Student: What surface does this minibinder cover on its target, a DUF3848 domain-containing protein from Eubacteriales?

Tutor: A mostly helical face with aliphatic, aromatic and acidic side chains, against which it lays two helices. All structures and binding changes here are computed predictions, not laboratory measurements.

Student: The target sequence is: MDTKELNEKLLKQMRDEQDHYREWLVSLSPEDILHHAYEYAVREDILASLGWMDLEDNLAQTLLDCDKPLQDIYDRWENLETSYMEIIWDTIQQQAKDAEKLKENDEMTM

The starting binder is: SPEAERIERLMEEVEAALKVHKERMAKIAAEFLKESNPDMSEEEAKEIAETYVKERFDRIIKEIKQMVEAAQ

The predicted pose of the binder on its target:
Amino acid sequence: MDTKELNEKLLKQMRDEQDHYREWLVSLSPEDILHHAYEYAVREDILASLGWMDLEDNLAQTLLDCDKPLQDIYDRWENLETSYMEIIWDTIQQQAKDAEKLKENDEMTM
Amino acid sequence: SPEAERIERLMEEVEAALKVHKERMAKIAAEFLKESNPDMSEEEAKEIAETYVKERFDRIIKEIKQMVEAAQ
């Protein structure tokens, strides 16, 4: 199976995973559907990206062997977004602390 | 009704969050288009990407609204 065919098979399998997710969403209350709507949309973007680019054969085959690769990718993306905001806050705090230290050192050398 | 107003507010919040995501996706798509088509101008790549991402955004919003309506 060539690289294009392997990636098309992966995309079909991940699309099927998204269809099952949609079927589950429809069983929920309106409020609960909306609680998951952001995830639904991001999953669609993941699928679109895989339609644009082909993975190397070993990576595509690895995802084909996973039970829920679309879910796994979304979960990793969500963790990265959360970590990014924490990094921003930590960076703000560290810069403020470093600036305070520089001020204290200047005062001590006087 | 209070419940209908709550659902409408939640839908507005979802749309606002997805609008931010749409803008990020448009930048990524424009970069991909430029990389794949080196002769394309930056302005052309941006316009194509924004149109494509807007069409996808509108479709996804429509799908979410349909799921909510069917659940009511």

Each round mutates the current lead, initially this binder. Round one combines L18G and I64A. Leu18, in the first helix, touches the target's Tyr38 and Ala41; Ile64, in the second, touches its Ala37 and Tyr40.

Tutor: Computed binding drops sharply, and no reliable pose emerges. Both mutations remove hydrophobic bulk, and glycine can loosen a helix, but their effects cannot be separated.

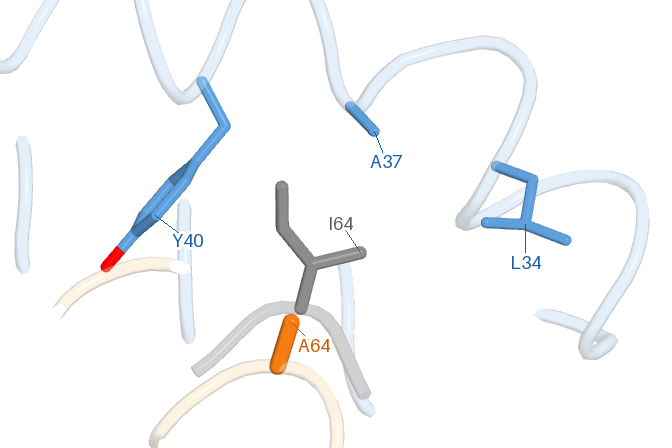
I64A, laid onto the earlier design's pose near Leu34, Ala37 and Tyr40, with the old side chain gray, the new one orange and target residues blue. Throughout, dashed lines are the polar contacts of just the one model drawn; some don't hold up in repeat predictions, and the text doesn't count them.

Student: What about R56K? Arg56 forms a salt bridge with the target's Asp45 and a hydrogen bond to its Glu44 backbone.

Tutor: It ranks lower. Lysine loses both and only grazes the target's Ala48. Charge alone seems insufficient; arginine's branched tip can probably serve both partners at once.

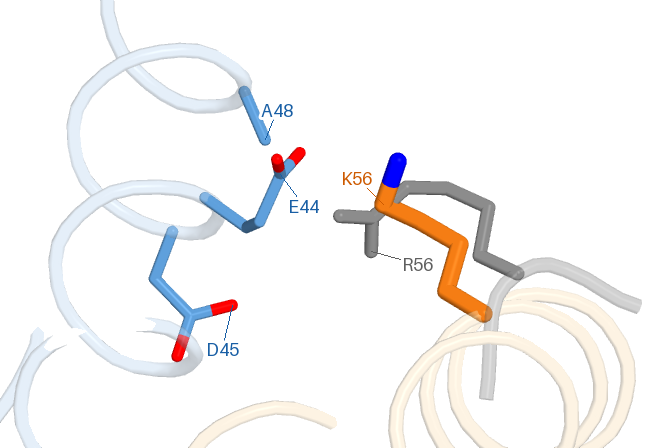
R56K beside the target's Glu44, Asp45 and Ala48.

Student: And I64W, where isoleucine meets the target's Ala37 and Tyr40?

Tutor: The design ranks far lower, with no dependable pose. Tryptophan is probably too large to fit against that helix.

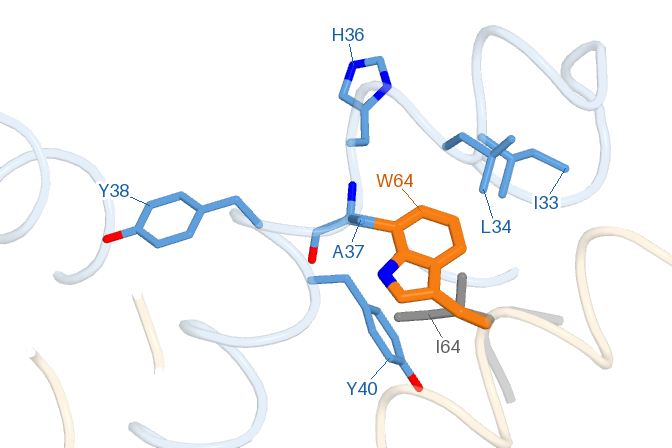
I64W with the target's Leu34, Ala37, Tyr40 and neighbors.

Student: Round four is H21Y. His21 touches the target's Tyr38, Val42 and Trp77 and hydrogen-bonds to its Asp45.

Tutor: Computed binding holds steady, and the lead stays. Tyrosine loses Trp77 but keeps the other partners, including the hydrogen bond, so either polar ring appears to serve.

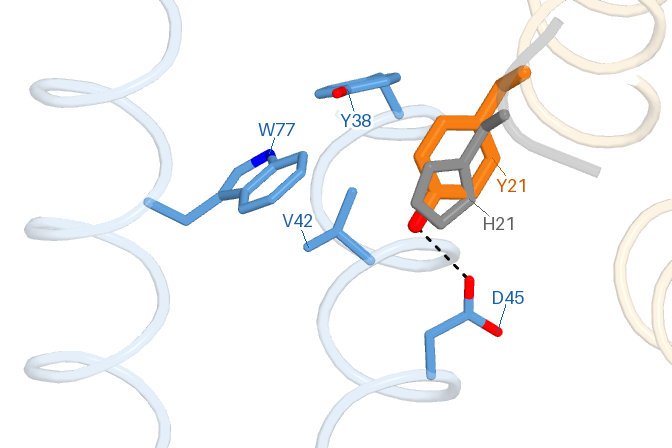
H21Y among the target's Tyr38, Val42, Asp45 and Trp77.

Student: Next, M25K joins I64W. Met25 lies against the target's Asp45, and Ile64 against its Ala37 and Tyr40.

Tutor: Computed binding goes far down, without a trustworthy pose. I64W does that alone, so we learn little about the lysine.

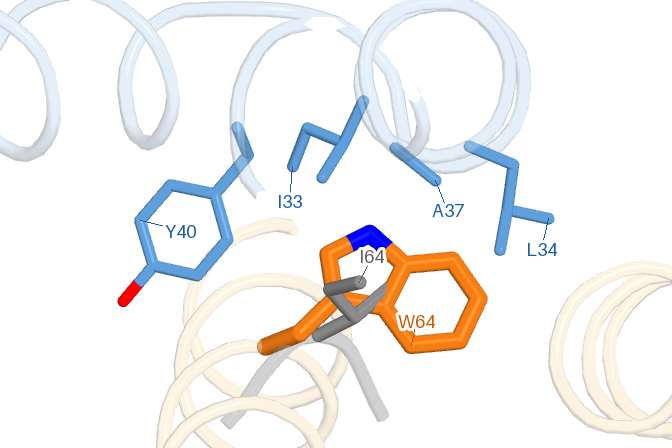
I64W near the target's Ile33, Leu34, Ala37 and Tyr40.

Student: How does A29L fare? Ala29, in the first helix, touches the target's Trp52.

Tutor: It ranks higher and becomes the current lead. Leucine keeps that contact, and the binder's Met25 now reaches Trp52 too. The larger hydrophobic side chain probably covers the ring better.

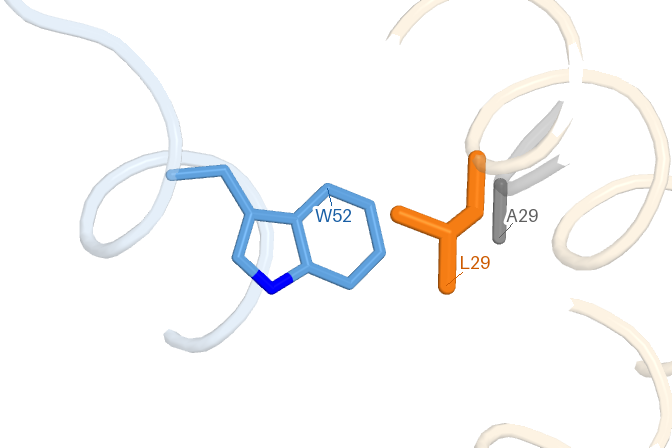
A29L against the target's Trp52.

Student: Round seven is A71R, near the binder's end, where alanine touches the target's Pro30.

Tutor: The ranking is about level, so it is not kept. Arginine hydrogen-bonds to the target's backbone at Val26, Ser27 and Leu28 and touches Pro30 and Ile33. Those added contacts do not explain the flat result.

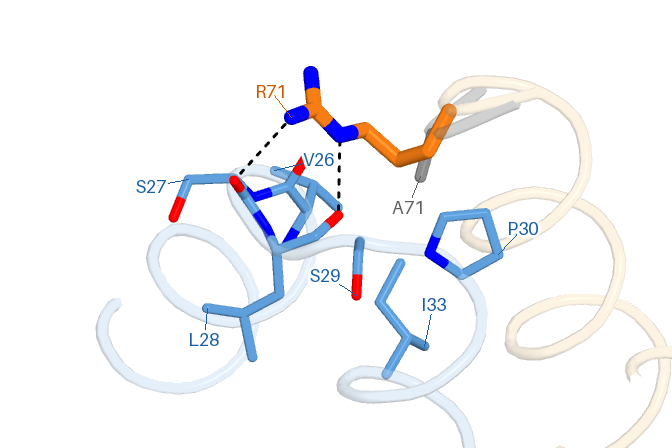
A71R beside the target's stretch from Val26 to Pro30, and Ile33.

Student: What of E3R with S36Q? Neither old residue has a steady target contact.

Tutor: Computed binding goes up, and both enter the lead. Arg3 forms a salt bridge with the target's Glu31, while Gln36 makes no lasting contact. Reversing a charge near an acid is the likelier cause, though neither mutation is tested alone.

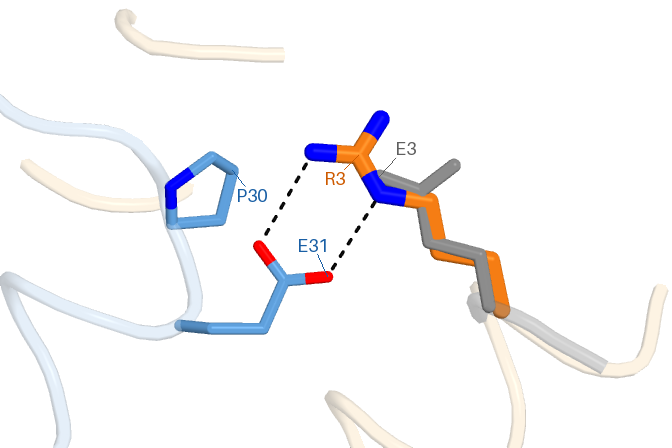
E3R near the target's Pro30 and Glu31.

Student: Then I48R, in the second helix, where isoleucine has no steady target contact?

Tutor: There is no real change, and the lead stands. Arginine finds no partner either, which probably explains it.

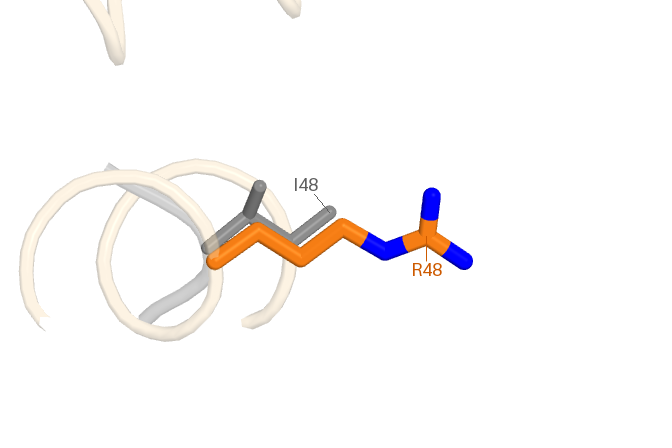
I48R, with no target residue close enough to draw.

Student: Round ten pairs A17R with Q72L. Ala17 touches the target's Tyr38, and the terminal Gln72 its Pro30.

Tutor: The pair ranks lower. Both contacts persist, and Arg17 adds a salt bridge to the target's Glu81, so the contacts leave the decline unexplained.

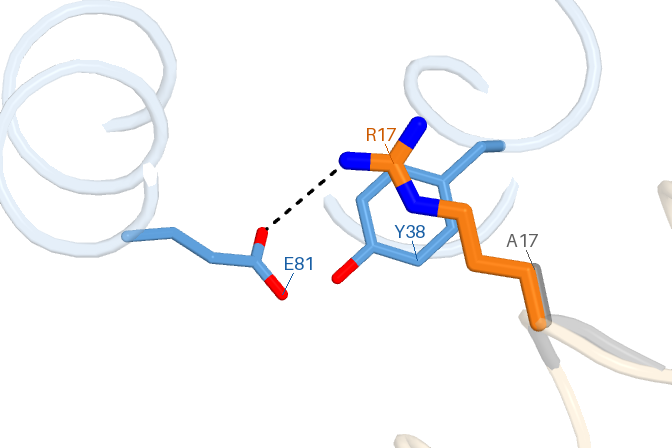
A17R with the target's Tyr38 and Glu81.

Student: And A17E, replacing that same alanine beside the target's Tyr38?

Tutor: It ranks about the same and is set aside. Glutamate still touches Tyr38, suggesting room for a longer side chain.

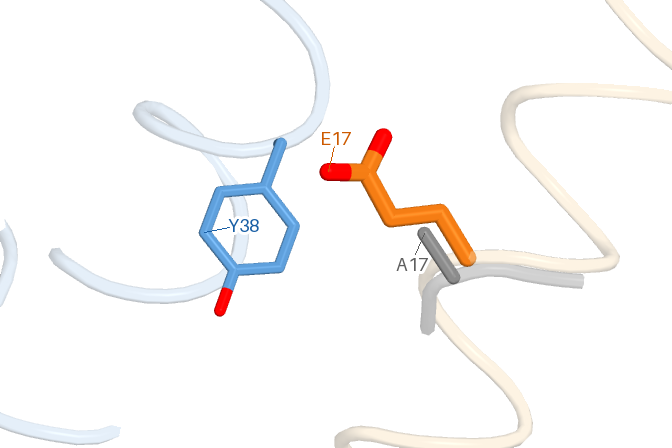
A17E beside the target's Tyr38.

Student: Now I7T, M25P and Q72N. Ile7 touches the target's Pro30 and Glu31, Met25 its Asp45 and Trp52, and Gln72 its Pro30.

Tutor: Computed binding falls steeply. Thr7 and Asn72 only brush the target, Pro25 loses its partners, and the binder's Arg3 loses its salt bridge. Proline may distort the first helix, but all three could contribute.

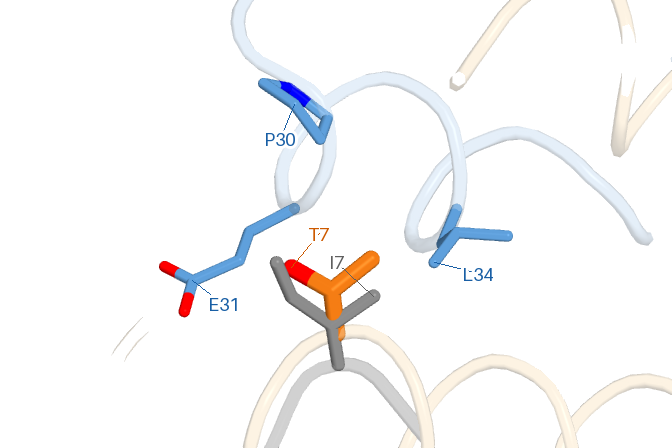
I7T near the target's Pro30, Glu31 and Leu34.

Student: Round thirteen brings I7V, A17V and L18Y. Ile7 meets the target's Pro30 and Glu31; Ala17 and Leu18 share its Tyr38, and Leu18 also touches Ala41.

Tutor: This ranks lower. The valines keep the old contacts, while Tyr18 leaves Tyr38 and hydrogen-bonds to the target's Asp45. That may be a poor trade, though it is not isolated.

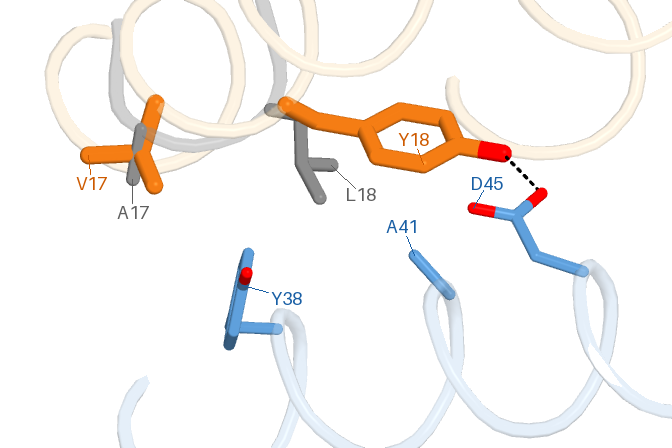
L18Y and A17V with the target's Tyr38, Ala41 and Asp45.

Student: What about R3K, I7V and L10P? Arg3 pairs with the target's Glu31, Ile7 touches its Pro30 and Glu31, and Leu10 its Glu31 and Leu34.

Tutor: Down goes computed binding, by a wide margin. Lys3 has no salt bridge, and Val7 and Pro10 merely skim Leu34. Since Val7 holds its contacts in the previous round, a helix disrupted by proline is a plausible cause.

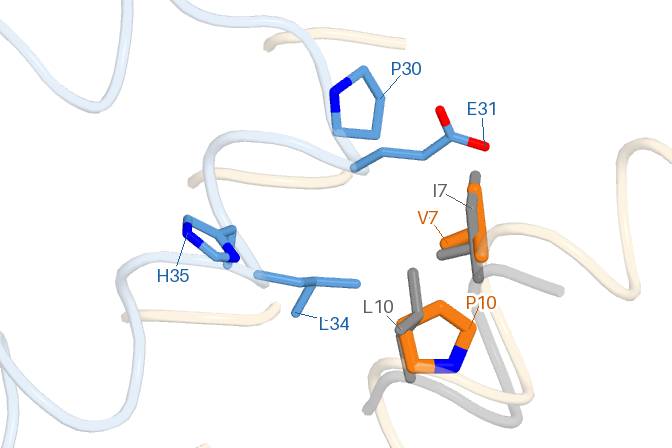
I7V and L10P near the target's Pro30, Glu31, Leu34 and His35.

Student: Next come R24K, M25L and R56Q. Arg24 pairs with the target's Glu81, Met25 touches its Asp45 and Trp52, and Arg56 engages its Glu44, Asp45 and Ala48.

Tutor: The trio ranks much lower. Leu25 keeps its partners, but Lys24 and Gln56 lose theirs, and a new salt bridge from the binder's Arg59 to Glu44 does not compensate. Given R56K, losing Arg56 probably contributes.

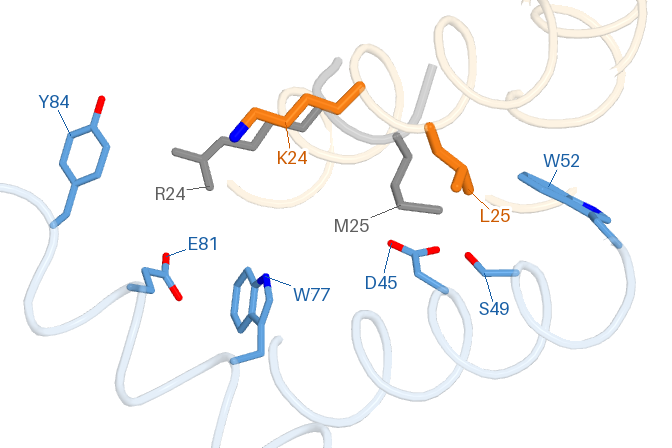
M25L and R24K with the target's Asp45, Trp52, Glu81 and neighbors.

Student: Round sixteen is E63A. Glu63 hydrogen-bonds to the target's Tyr40 and sits near its like-charged Glu44.

Tutor: Computed binding goes down. Alanine scarcely reaches Tyr40, so the hydrogen bond seems worth more than any repulsion costs.

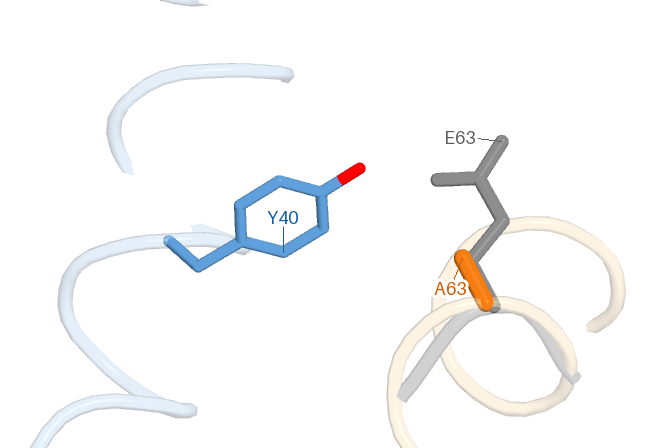
E63A beside the target's Tyr40.

Student: And I60F? Ile60 rests against the target's Tyr40, Ala41 and Glu44.

Tutor: It ranks far lower. Phenylalanine has no steady contact, and the binder's Ile64 loses Tyr40. As at position 64, a large ring probably cannot fit.

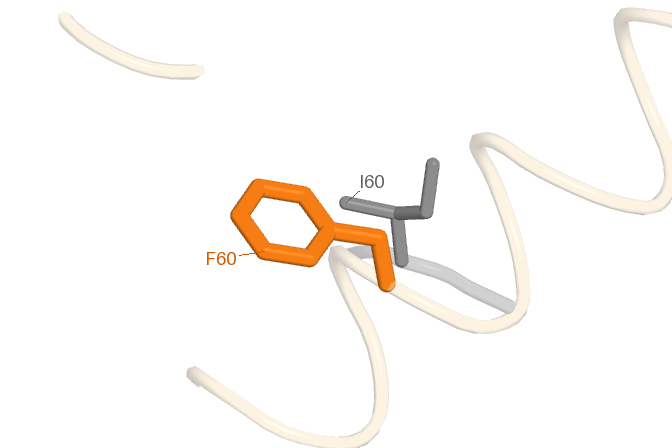
I60F, with the old binder laid onto the new pose and no target residue close enough to draw.

Student: What does Q72L do alone, where glutamine touches the target's Pro30?

Tutor: Computed binding plunges. The binder takes a different pose, with Leu72 off the target. This mutation may account for round ten's decline, though the contacts do not reveal why a terminal residue matters so much.

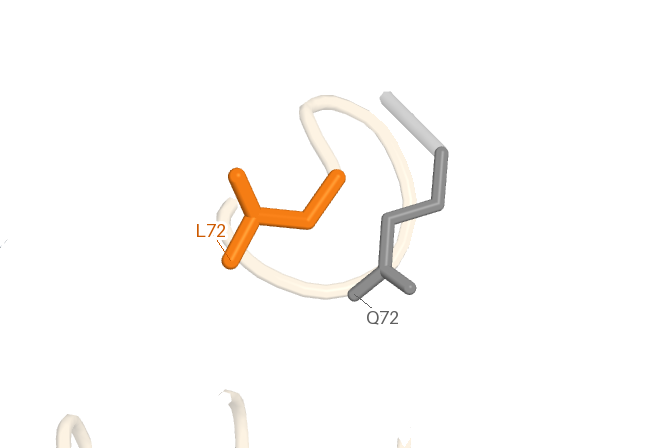
Q72L, with the old binder laid onto the new pose and no target residue near enough to show.

Student: Round nineteen combines A17R, K19V and F32E. Ala17 touches the target's Tyr38, Lys19 has no steady partner, and Phe32 touches its Trp52 and Met53.

Tutor: The combination ranks higher and becomes the lead. Arg17 keeps Tyr38 and forms a salt bridge with the target's Glu81, Val19 stays clear, and Glu32 retains only Met53. The salt bridge may help, but no mutation can be credited individually.

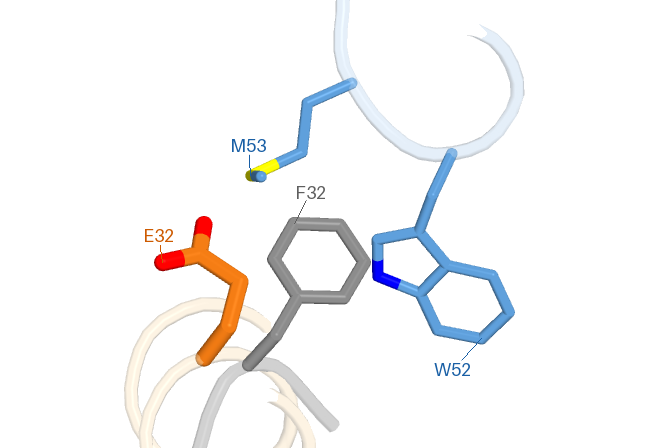
F32E near the target's Trp52 and Met53.

Student: Which design is best overall?

Tutor: That one, carrying E3R, A17R, K19V, A29L, F32E and S36Q. It ranks far above the start, with a confidently predicted interface.

Its sequence is: SPRAERIERLMEEVEARLVVHKERMAKILAEELKEQNPDMSEEEAKEIAETYVKERFDRIIKEIKQMVEAAQ

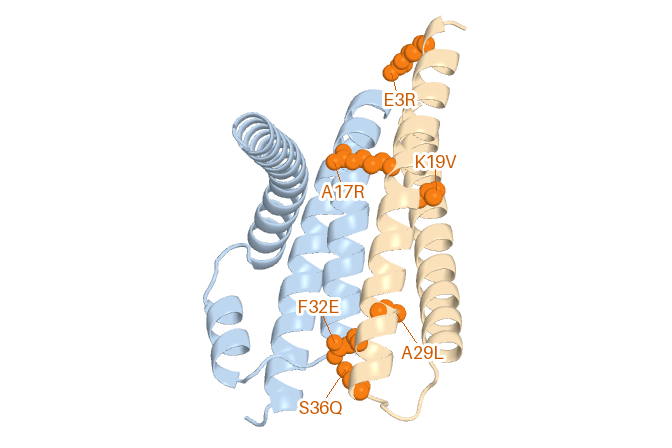
The final complex, with the target pale blue, the binder pale orange and side chains differing from the start as orange spheres.

Student: So what does this target want from a binder?

Tutor: The predictions favor a hydrophobic core of moderate size: binder Ile7, Leu10, Val14, Leu18, Ile60, Ile64 and Met67 along the target's face from Pro30 to Ala41, plus Leu29 on its Trp52. Position 21 takes histidine or tyrosine to hydrogen-bond with the target's Asp45.

They also favor binder Arg56 at the target's Glu44 and Asp45, and Glu63 at its Tyr40. Arginines at 3 and 17, facing the target's Glu31 and Glu81, look useful, although each arrives with other mutations.

They argue against large rings at 60 and 64, shortening Glu63, replacing Arg56 and putting leucine at 72. On evidence from combined mutations only, they also discourage prolines in the first helix and trimming the core.